A lone tyrosine sits among glutamates on one helical face of this target, an addiction module antidote protein from Cysteiniphilum. The binder is a nanobody, numbered sequentially along its chain. All structures and binding effects here come from computation, not experiment.

Target: MNKNIEQNTTDYHAHLIQSLHDKEEAVAYLEVALEEYENDGDSQAFMLALKNIVEAQGGVGSLSKKTGLDRAHLYRVLSSKGNPRFITLGNILKALGFKLSVNSV

Starting nanobody: QVQLQESGGGLVQAGDSLRLSCAASGRTSSIFAVGWFRQAPGKEREFVAGIYWSGGRTHYADFVKGRFTISRDNVKNTVYLQMNSLKPEDTAVYYCAAKLLPDRLDNEEAYDYWGQGTQVTVSS

A model of the two together, with the target as the first chain:
Amino acid sequence: MNKNIEQNTTDYHAHLIQSLHDKEEAVAYLEVALEEYENDGDSQAFMLALKNIVEAQGGVGSLSKKTGLDRAHLYRVLSSKGNPRFITLGNILKALGFKLSVNSV
Amino acid sequence: QVQLQESGGGLVQAGDSLRLSCAASGRTSSIFAVGWFRQAPGKEREFVAGIYWSGGRTHYADFVKGRFTISRDNVKNTVYLQMNSLKPEDTAVYYCAAKLLPDRLDNEEAYDYWGQGTQVTVSS
């Protein structure tokens, strides 16, 4: 996963968001972000990746309707300094159409 | 920089199997996905199969119809294309390619690094 995203293309963020409309790309992107988190403990980078997926998959407004969580709460949770409870993270992932799974190391 | 080297091509008979390898070196941690493409003489290069570097999810072109399987060996940083039930129309130069950023697996233009290709020839 290339964390130096600002230097790769002339409109990297917009291109990233467009690519993440594809569910398989979004899953792969989140899997990379989770693997990087497992290696370095950088929760801020993980929450940024999740925010990008939410933006691509209909935004906070759509997520609010699907989860029943208010928009202000979701903005705080999805910030780089967000620290959602596990149940909140699970509800967000389910609303995005993702399933949690675990593998042994 | 990422370098890719294909191997495993050759001449086989229709119905045979062949396994292609794509060895990745350099900054392999930067890879988002690897794809296999093929080009027959006088034809456009076409997507065959792709695999995400993390998580290992795969995607196949419709013509594959379950005959080919893409996989990755994390230890060796090598991607494989197992080709079964080969047909004469599978004859082509096969290229592996790597992309560093999200985009559709079958979007050839998203791939920044390409191997030199390996020839597969399937005789009747």

Each trial mutates the template, the best design so far.

## Trial 1: Ser30 and Phe32

S30T/F32L changes two CDR1 residues whose contacts are unknown, since the starting nanobody has no reliable pose. The pair is predicted to boost binding greatly and becomes the template. Thr30 rests against the target's Glu36, and Leu32 against its Ala28 and Tyr29. Leucine may fit this hydrophobic patch better than a rigid ring, though either mutation could be responsible.

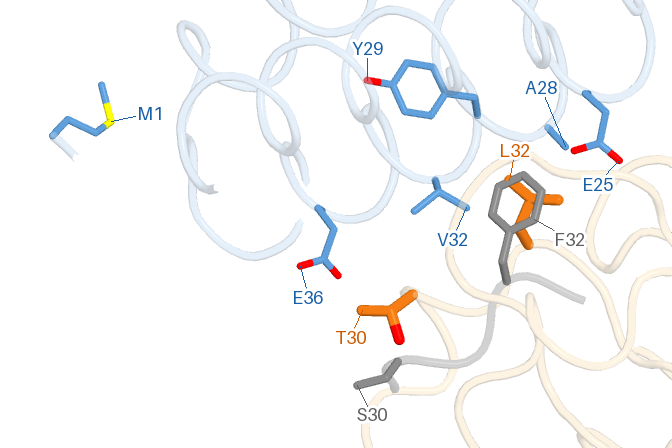
F32L and S30T near target Ala28, Tyr29 and Glu36, with old side chains gray, new ones orange and target residues blue. Throughout, dashed lines are the polar contacts of just the one model drawn; the text follows the consensus of the predictions, so the two can differ.

## Trial 2: Tyr52 and Leu101

Y52M/L101T replaces a CDR2 tyrosine that lies against target Glu24, Glu25 and Ala28 and hydrogen-bonds to Glu25, plus a CDR3 leucine that grazes target Tyr12. Predicted binding is sharply impaired, and no dependable pose remains. Losing the tyrosine's ring and hydroxyl seems the likelier cause.

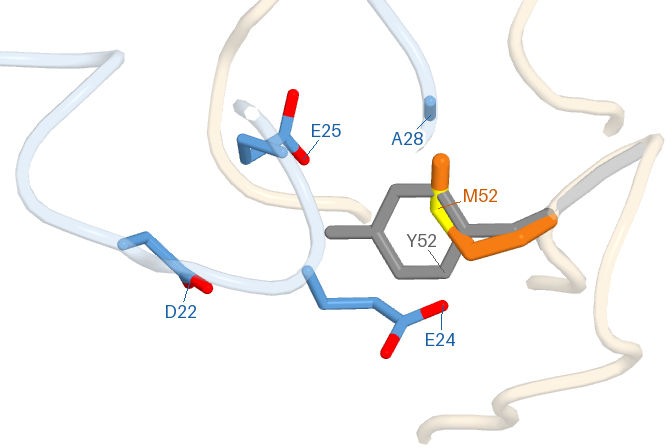
Y52M overlaid on the template's pose, near target Glu24, Glu25 and Ala28.

## Trial 3: Thr30 and Arg57

T30S/R57N alters the threonine beside target Glu36 and an arginine that packs and forms a salt bridge with target Glu24. This is predicted to improve binding, and both mutations carry forward. Ser30 hydrogen-bonds to Glu36, while the binder's Ser29 stops doing so, and Asn57 hydrogen-bonds to Glu24. The contacts do not explain why giving up a salt bridge comes with a gain.

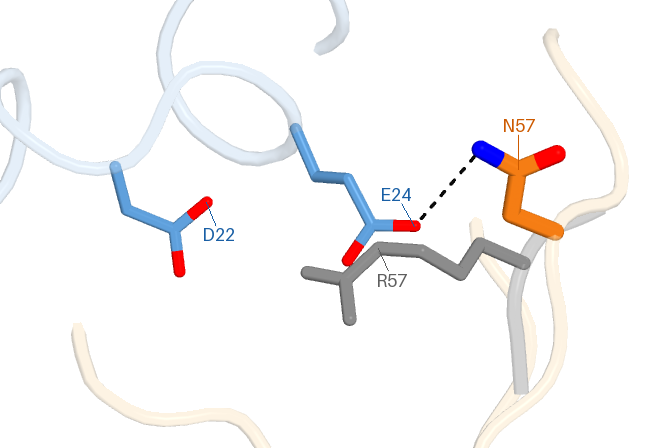
R57N beside target Asp22 and Glu24.

## Trial 4: Ser29 and Ser30

In the template, Ser29 touches target Glu35 and hydrogen-bonds to Asn39, while Ser30 bonds to Glu36. S29D/S30V is predicted to diminish binding severely, leaving the pose uncertain. Both hydroxyls are gone, and the aspartate probably meets repulsion from the nearby glutamates.

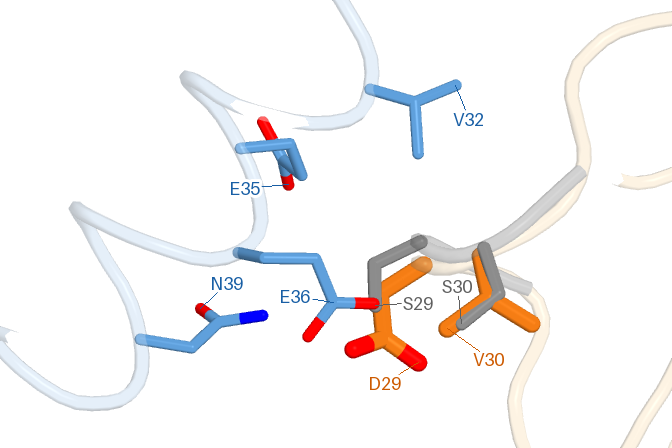
S29D and S30V overlaid on the template's pose, near target Glu35, Glu36 and Asn39.

## Trial 5: Arg27 and Asn57

R27M/N57Q swaps an arginine salt-bridged to target Glu36 and the asparagine bonded to target Glu24. The predicted result is greatly impaired binding. Met27 finds no stable partner, and Gln57 only brushes Glu24. Losing a polar contact in each of two loops plausibly explains the drop.

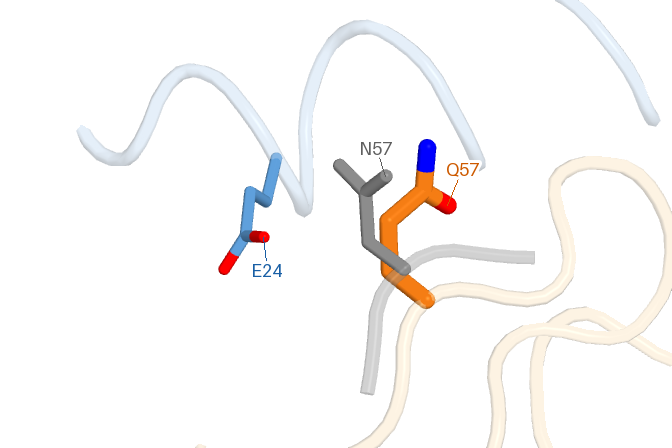
N57Q beside target Glu24.

## Trial 6: Ser30 and Ser54

S30L/S54R replaces one serine hydrogen-bonded to target Glu36 and another resting on target Glu31. Together they are predicted to boost binding, making this the new template.

Leu30 packs against Glu36. Arg54 stretches along Glu31, Val32 and Glu35, forming a salt bridge with the last. The binder's Leu32 now reaches Val32 too, and its Ser29 switches its hydrogen bond from Asn39 to Glu36. Arginine seems well suited here, with a carbon stem to cover the valine and a positive tip for the glutamate, but its share of the gain is not isolated.

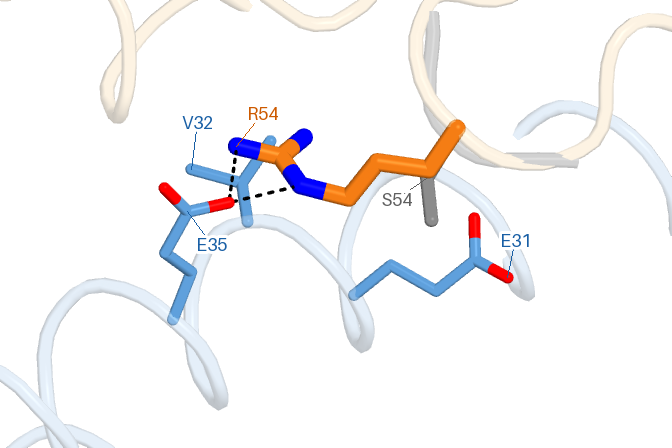
S54R beside target Glu31, Val32 and Glu35.

## Trial 7: Arg54 and Pro102

R54T/P102K changes that arginine and a CDR3 proline nestled against target Leu16, Ser19, Leu20 and Tyr29, with its backbone hydrogen-bonded to Ser19. Binding is predicted to diminish steeply, and the pose becomes unreliable. Threonine cannot form the salt bridge, and lysine likely suits the proline's mostly hydrophobic niche poorly.

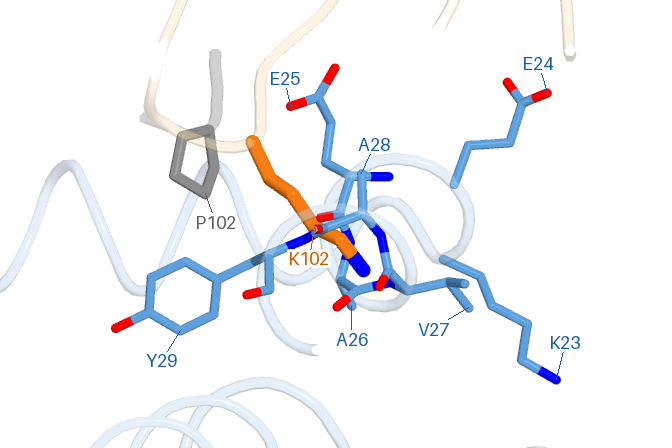
P102K overlaid on the template's pose, near target Glu25, Ala28 and Tyr29.

## Trial 8: Ser29 and Pro102

Ser29 now touches target Glu35 and bonds to Glu36, while Pro102 occupies the niche by target Leu16 and Leu20. S29N/P102Y is predicted to impair binding heavily, with no trustworthy pose. The niche may need proline's compactness or its restraint on the loop, though the change at 29 could also contribute.

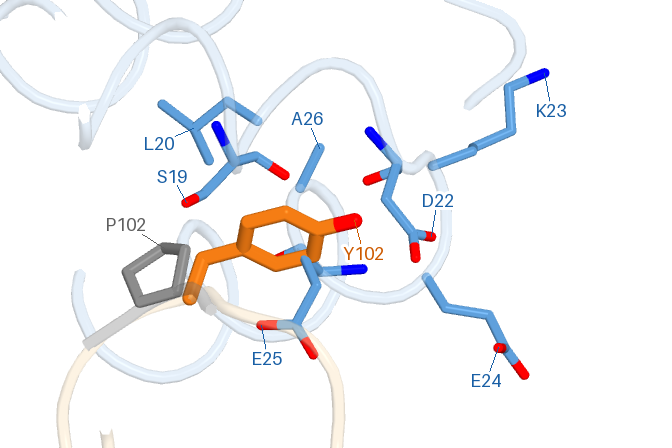
P102Y overlaid on the template's pose, near target Ser19, Leu20 and Glu25.

## Trial 9: Tyr52 and Arg54

Y52V/R54F removes the tyrosine bonded to target Glu25 and the arginine paired with target Glu35. Predicted binding is greatly diminished, and the nanobody has no settled placement. Neither replacement can donate a side-chain hydrogen bond, which probably matters on so acidic a surface.

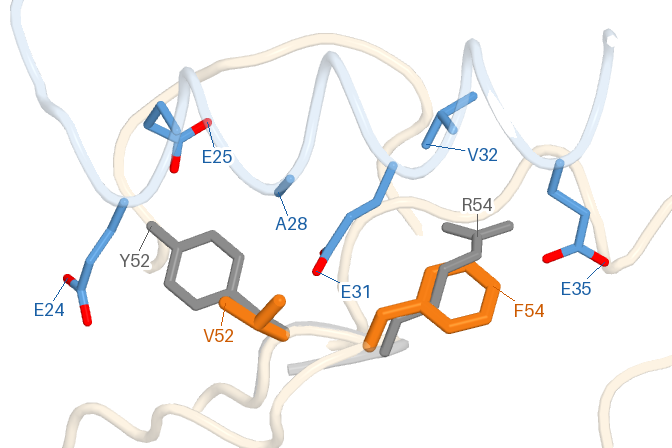
R54F and Y52V overlaid on the template's pose, near target Glu25, Ala28, Glu31 and Glu35.

## Trial 10: Gly55 and Leu105

G55H/L105H changes two marginal contacts: Gly55 skims target Glu31, and Leu105 skims target Glu25. The pair is predicted to impair binding.

His55 packs against Glu24, Val27, Ala28 and Glu31, and hydrogen-bonds to Glu24's backbone and, through its own backbone, to Glu31. His105 makes no lasting contact. The binder's Asn57 and Leu101 gain packing, but its Leu32 loses Val32 and its His59 loses a hydrogen bond to Glu24. The added contacts may come at the expense of the existing fit.

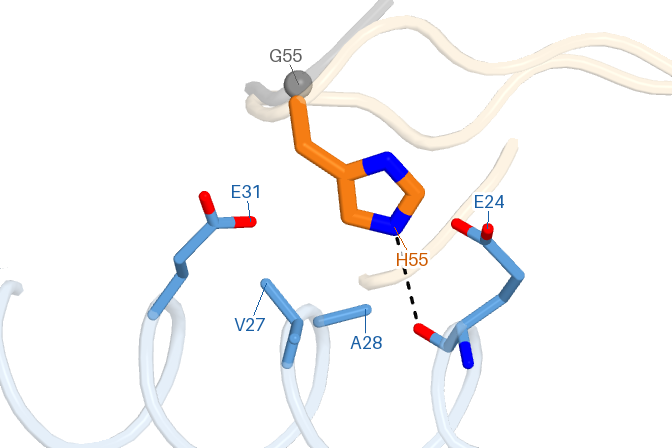
G55H beside target Glu24, Val27, Ala28 and Glu31.

## Trial 11: Ser29 and Asp103

S29L/D103N replaces the serine bonded to target Glu36 and an aspartate that hydrogen-bonds to target His15 and, by its backbone, to Glu25. This is predicted to diminish binding greatly.

Asn103 keeps both bonds, and Leu29 still touches Glu35 but cannot bond to Glu36. Although the binder's Leu101 gains packing on Tyr12, its Arg27 and Leu30 lose Glu36 and its Leu32 loses Val32. A small hydroxyl at 29 may help seat all of CDR1, though the lost charge at 103 could matter too.

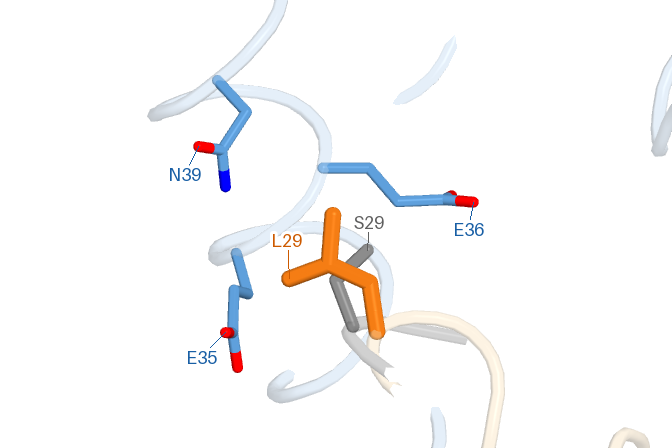
S29L beside target Glu35, Glu36 and Asn39.

## Trial 12: Leu32 and Tyr52

Leu32 covers target Ala28, Tyr29 and Val32, and Tyr52 meets Ala28 and the glutamates at 24 and 25. With L32Q/Y52L, predicted binding is severely impaired and no clear pose emerges. Glutamine likely matches the hydrophobic patch poorly, while leucine lacks tyrosine's hydroxyl.

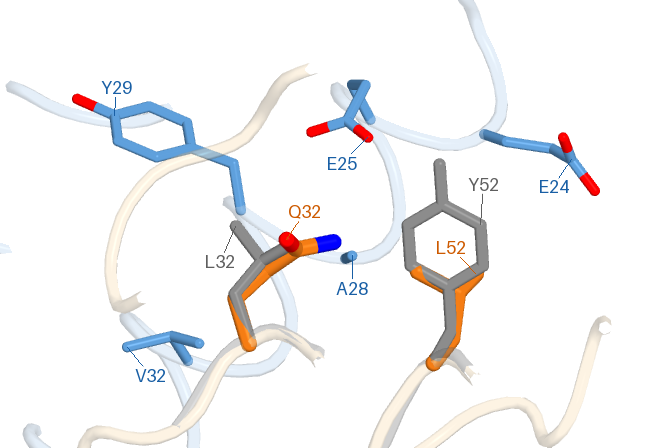
Y52L and L32Q overlaid on the template's pose, near target Glu25, Ala28, Tyr29 and Val32.

## Trial 13: Tyr52 and Leu105

Y52V/L105P alters two neighbors of target Glu25, the tyrosine that bonds to it and the leucine that grazes it. The combination is predicted to diminish binding sharply, leaving the pose in doubt. Proline may distort CDR3, but every variant lacking Tyr52 has lost its pose, suggesting that the tyrosine is an anchor.

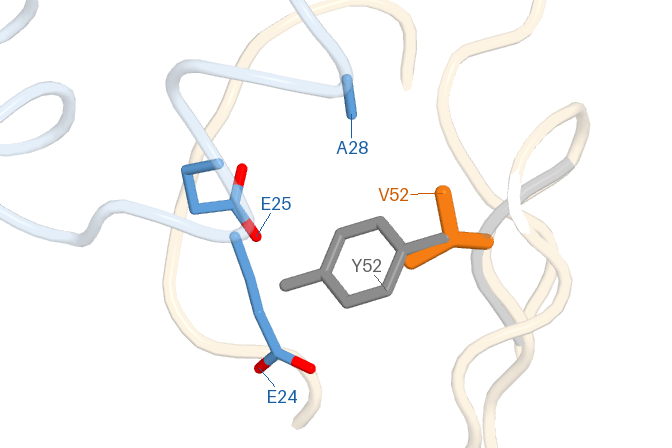
Y52V overlaid on the template's pose, near target Glu24, Glu25 and Ala28.

## Trial 14: Arg54 and Asp103

R54Y/D103N exchanges the arginine paired with target Glu35 and the aspartate bonded to target His15 and Glu25. Binding is predicted to be heavily impaired. Tyr54 still covers Glu31, Val32 and Glu35, but without a salt bridge. Asn103 retains only the backbone bond to Glu25, and the binder's Ser29 slips off Glu35. Packing alone seems unable to make up for the lost polar contacts.

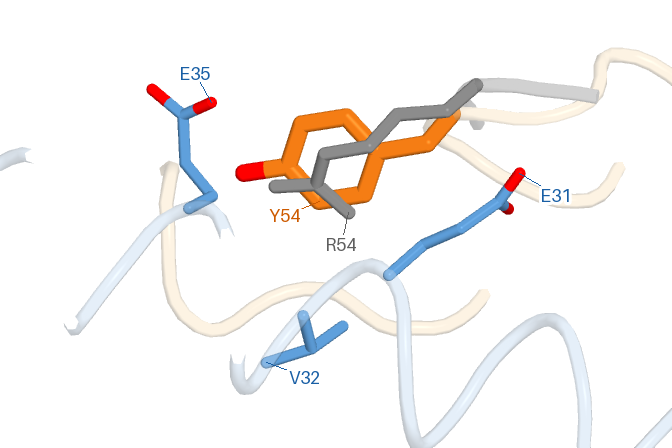
R54Y beside target Glu31, Val32 and Glu35.

## Trial 15: Leu32 and Arg54

L32H/R54M changes two residues that both touch target Val32, the leucine also meeting Ala28 and Tyr29 and the arginine Glu31 and Glu35. Predicted binding diminishes drastically, with no credible pose. Methionine offers length without charge, and histidine brings polarity to a hydrophobic patch, so both may hurt.

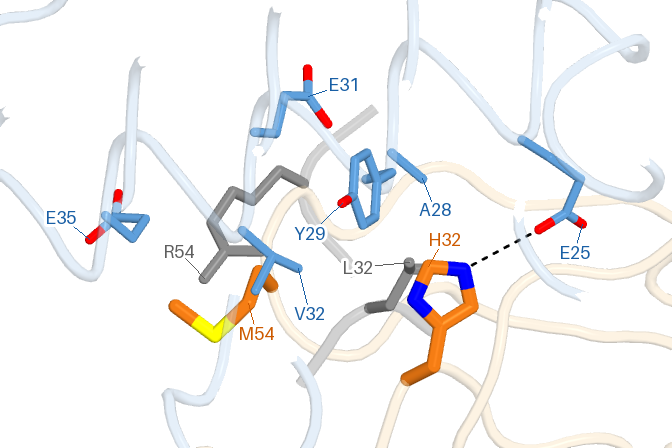
L32H and R54M overlaid on the template's pose, near target Ala28, Tyr29, Val32 and Glu35.

## Trial 16: His59 and Asp103

H59D/D103Y replaces a histidine hydrogen-bonded to target Glu24 and the aspartate that links to target His15 and Glu25. The mutations are predicted to impair binding greatly, and the pose is no longer dependable. Asp59 would probably repel Glu24, while tyrosine may be too bulky beside His15.

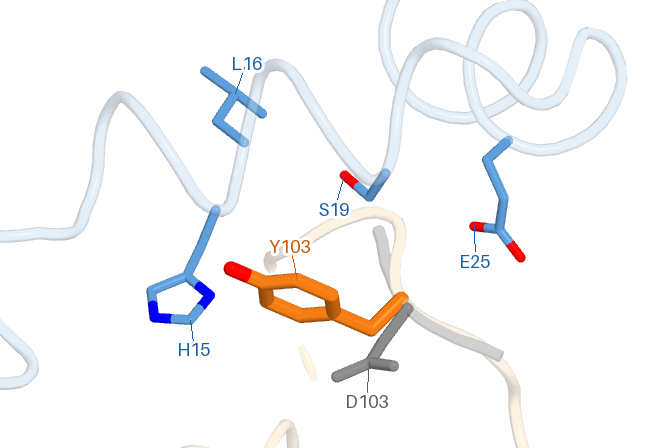
D103Y overlaid on the template's pose, near target His15, Leu16, Ser19 and Glu25.

## What the target wants

The best design is the template from trial 6, which differs from the start by S30L/F32L/S54R/R57N. It has a confidently modelled interface and is predicted to bind far better.

Final nanobody: QVQLQESGGGLVQAGDSLRLSCAASGRTSLILAVGWFRQAPGKEREFVAGIYWRGGNTHYADFVKGRFTISRDNVKNTVYLQMNSLKPEDTAVYYCAAKLLPDRLDNEEAYDYWGQGTQVTVSS

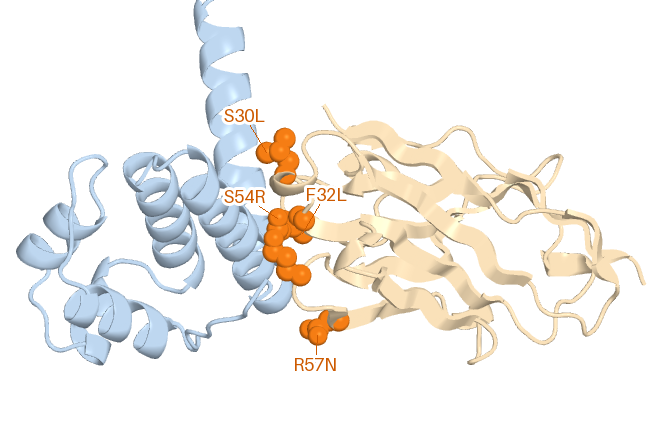
The final complex, with the target pale blue, the binder pale orange and side chains that differ from the start as orange spheres.

The predictions favor a binder that surrounds the target's glutamates with positive charges and hydrogen-bond donors. Arg27 and Ser29 engage target Glu36, Arg54 pairs with Glu35, Tyr52 and the unmutated Lys99 hold Glu25, and Asn57 and His59 bond to Glu24. Asp103 adds a bond to target His15.

They also favor modestly sized nonpolar side chains on the hydrophobic patches: Leu32 on target Ala28, Tyr29 and Val32, and Pro102 against Leu16, Leu20 and Tyr29. Position 30 appears more tolerant, with serine, threonine and leucine each present in an improved design.

Because mutations came in pairs, these individual preferences remain inferences. The predictions argue against acids facing the glutamates, polar residues at 32, bulky ones at 102, and giving up Ser29's hydroxyl, Tyr52's ring and hydroxyl, or the charges at 27, 54 and 103.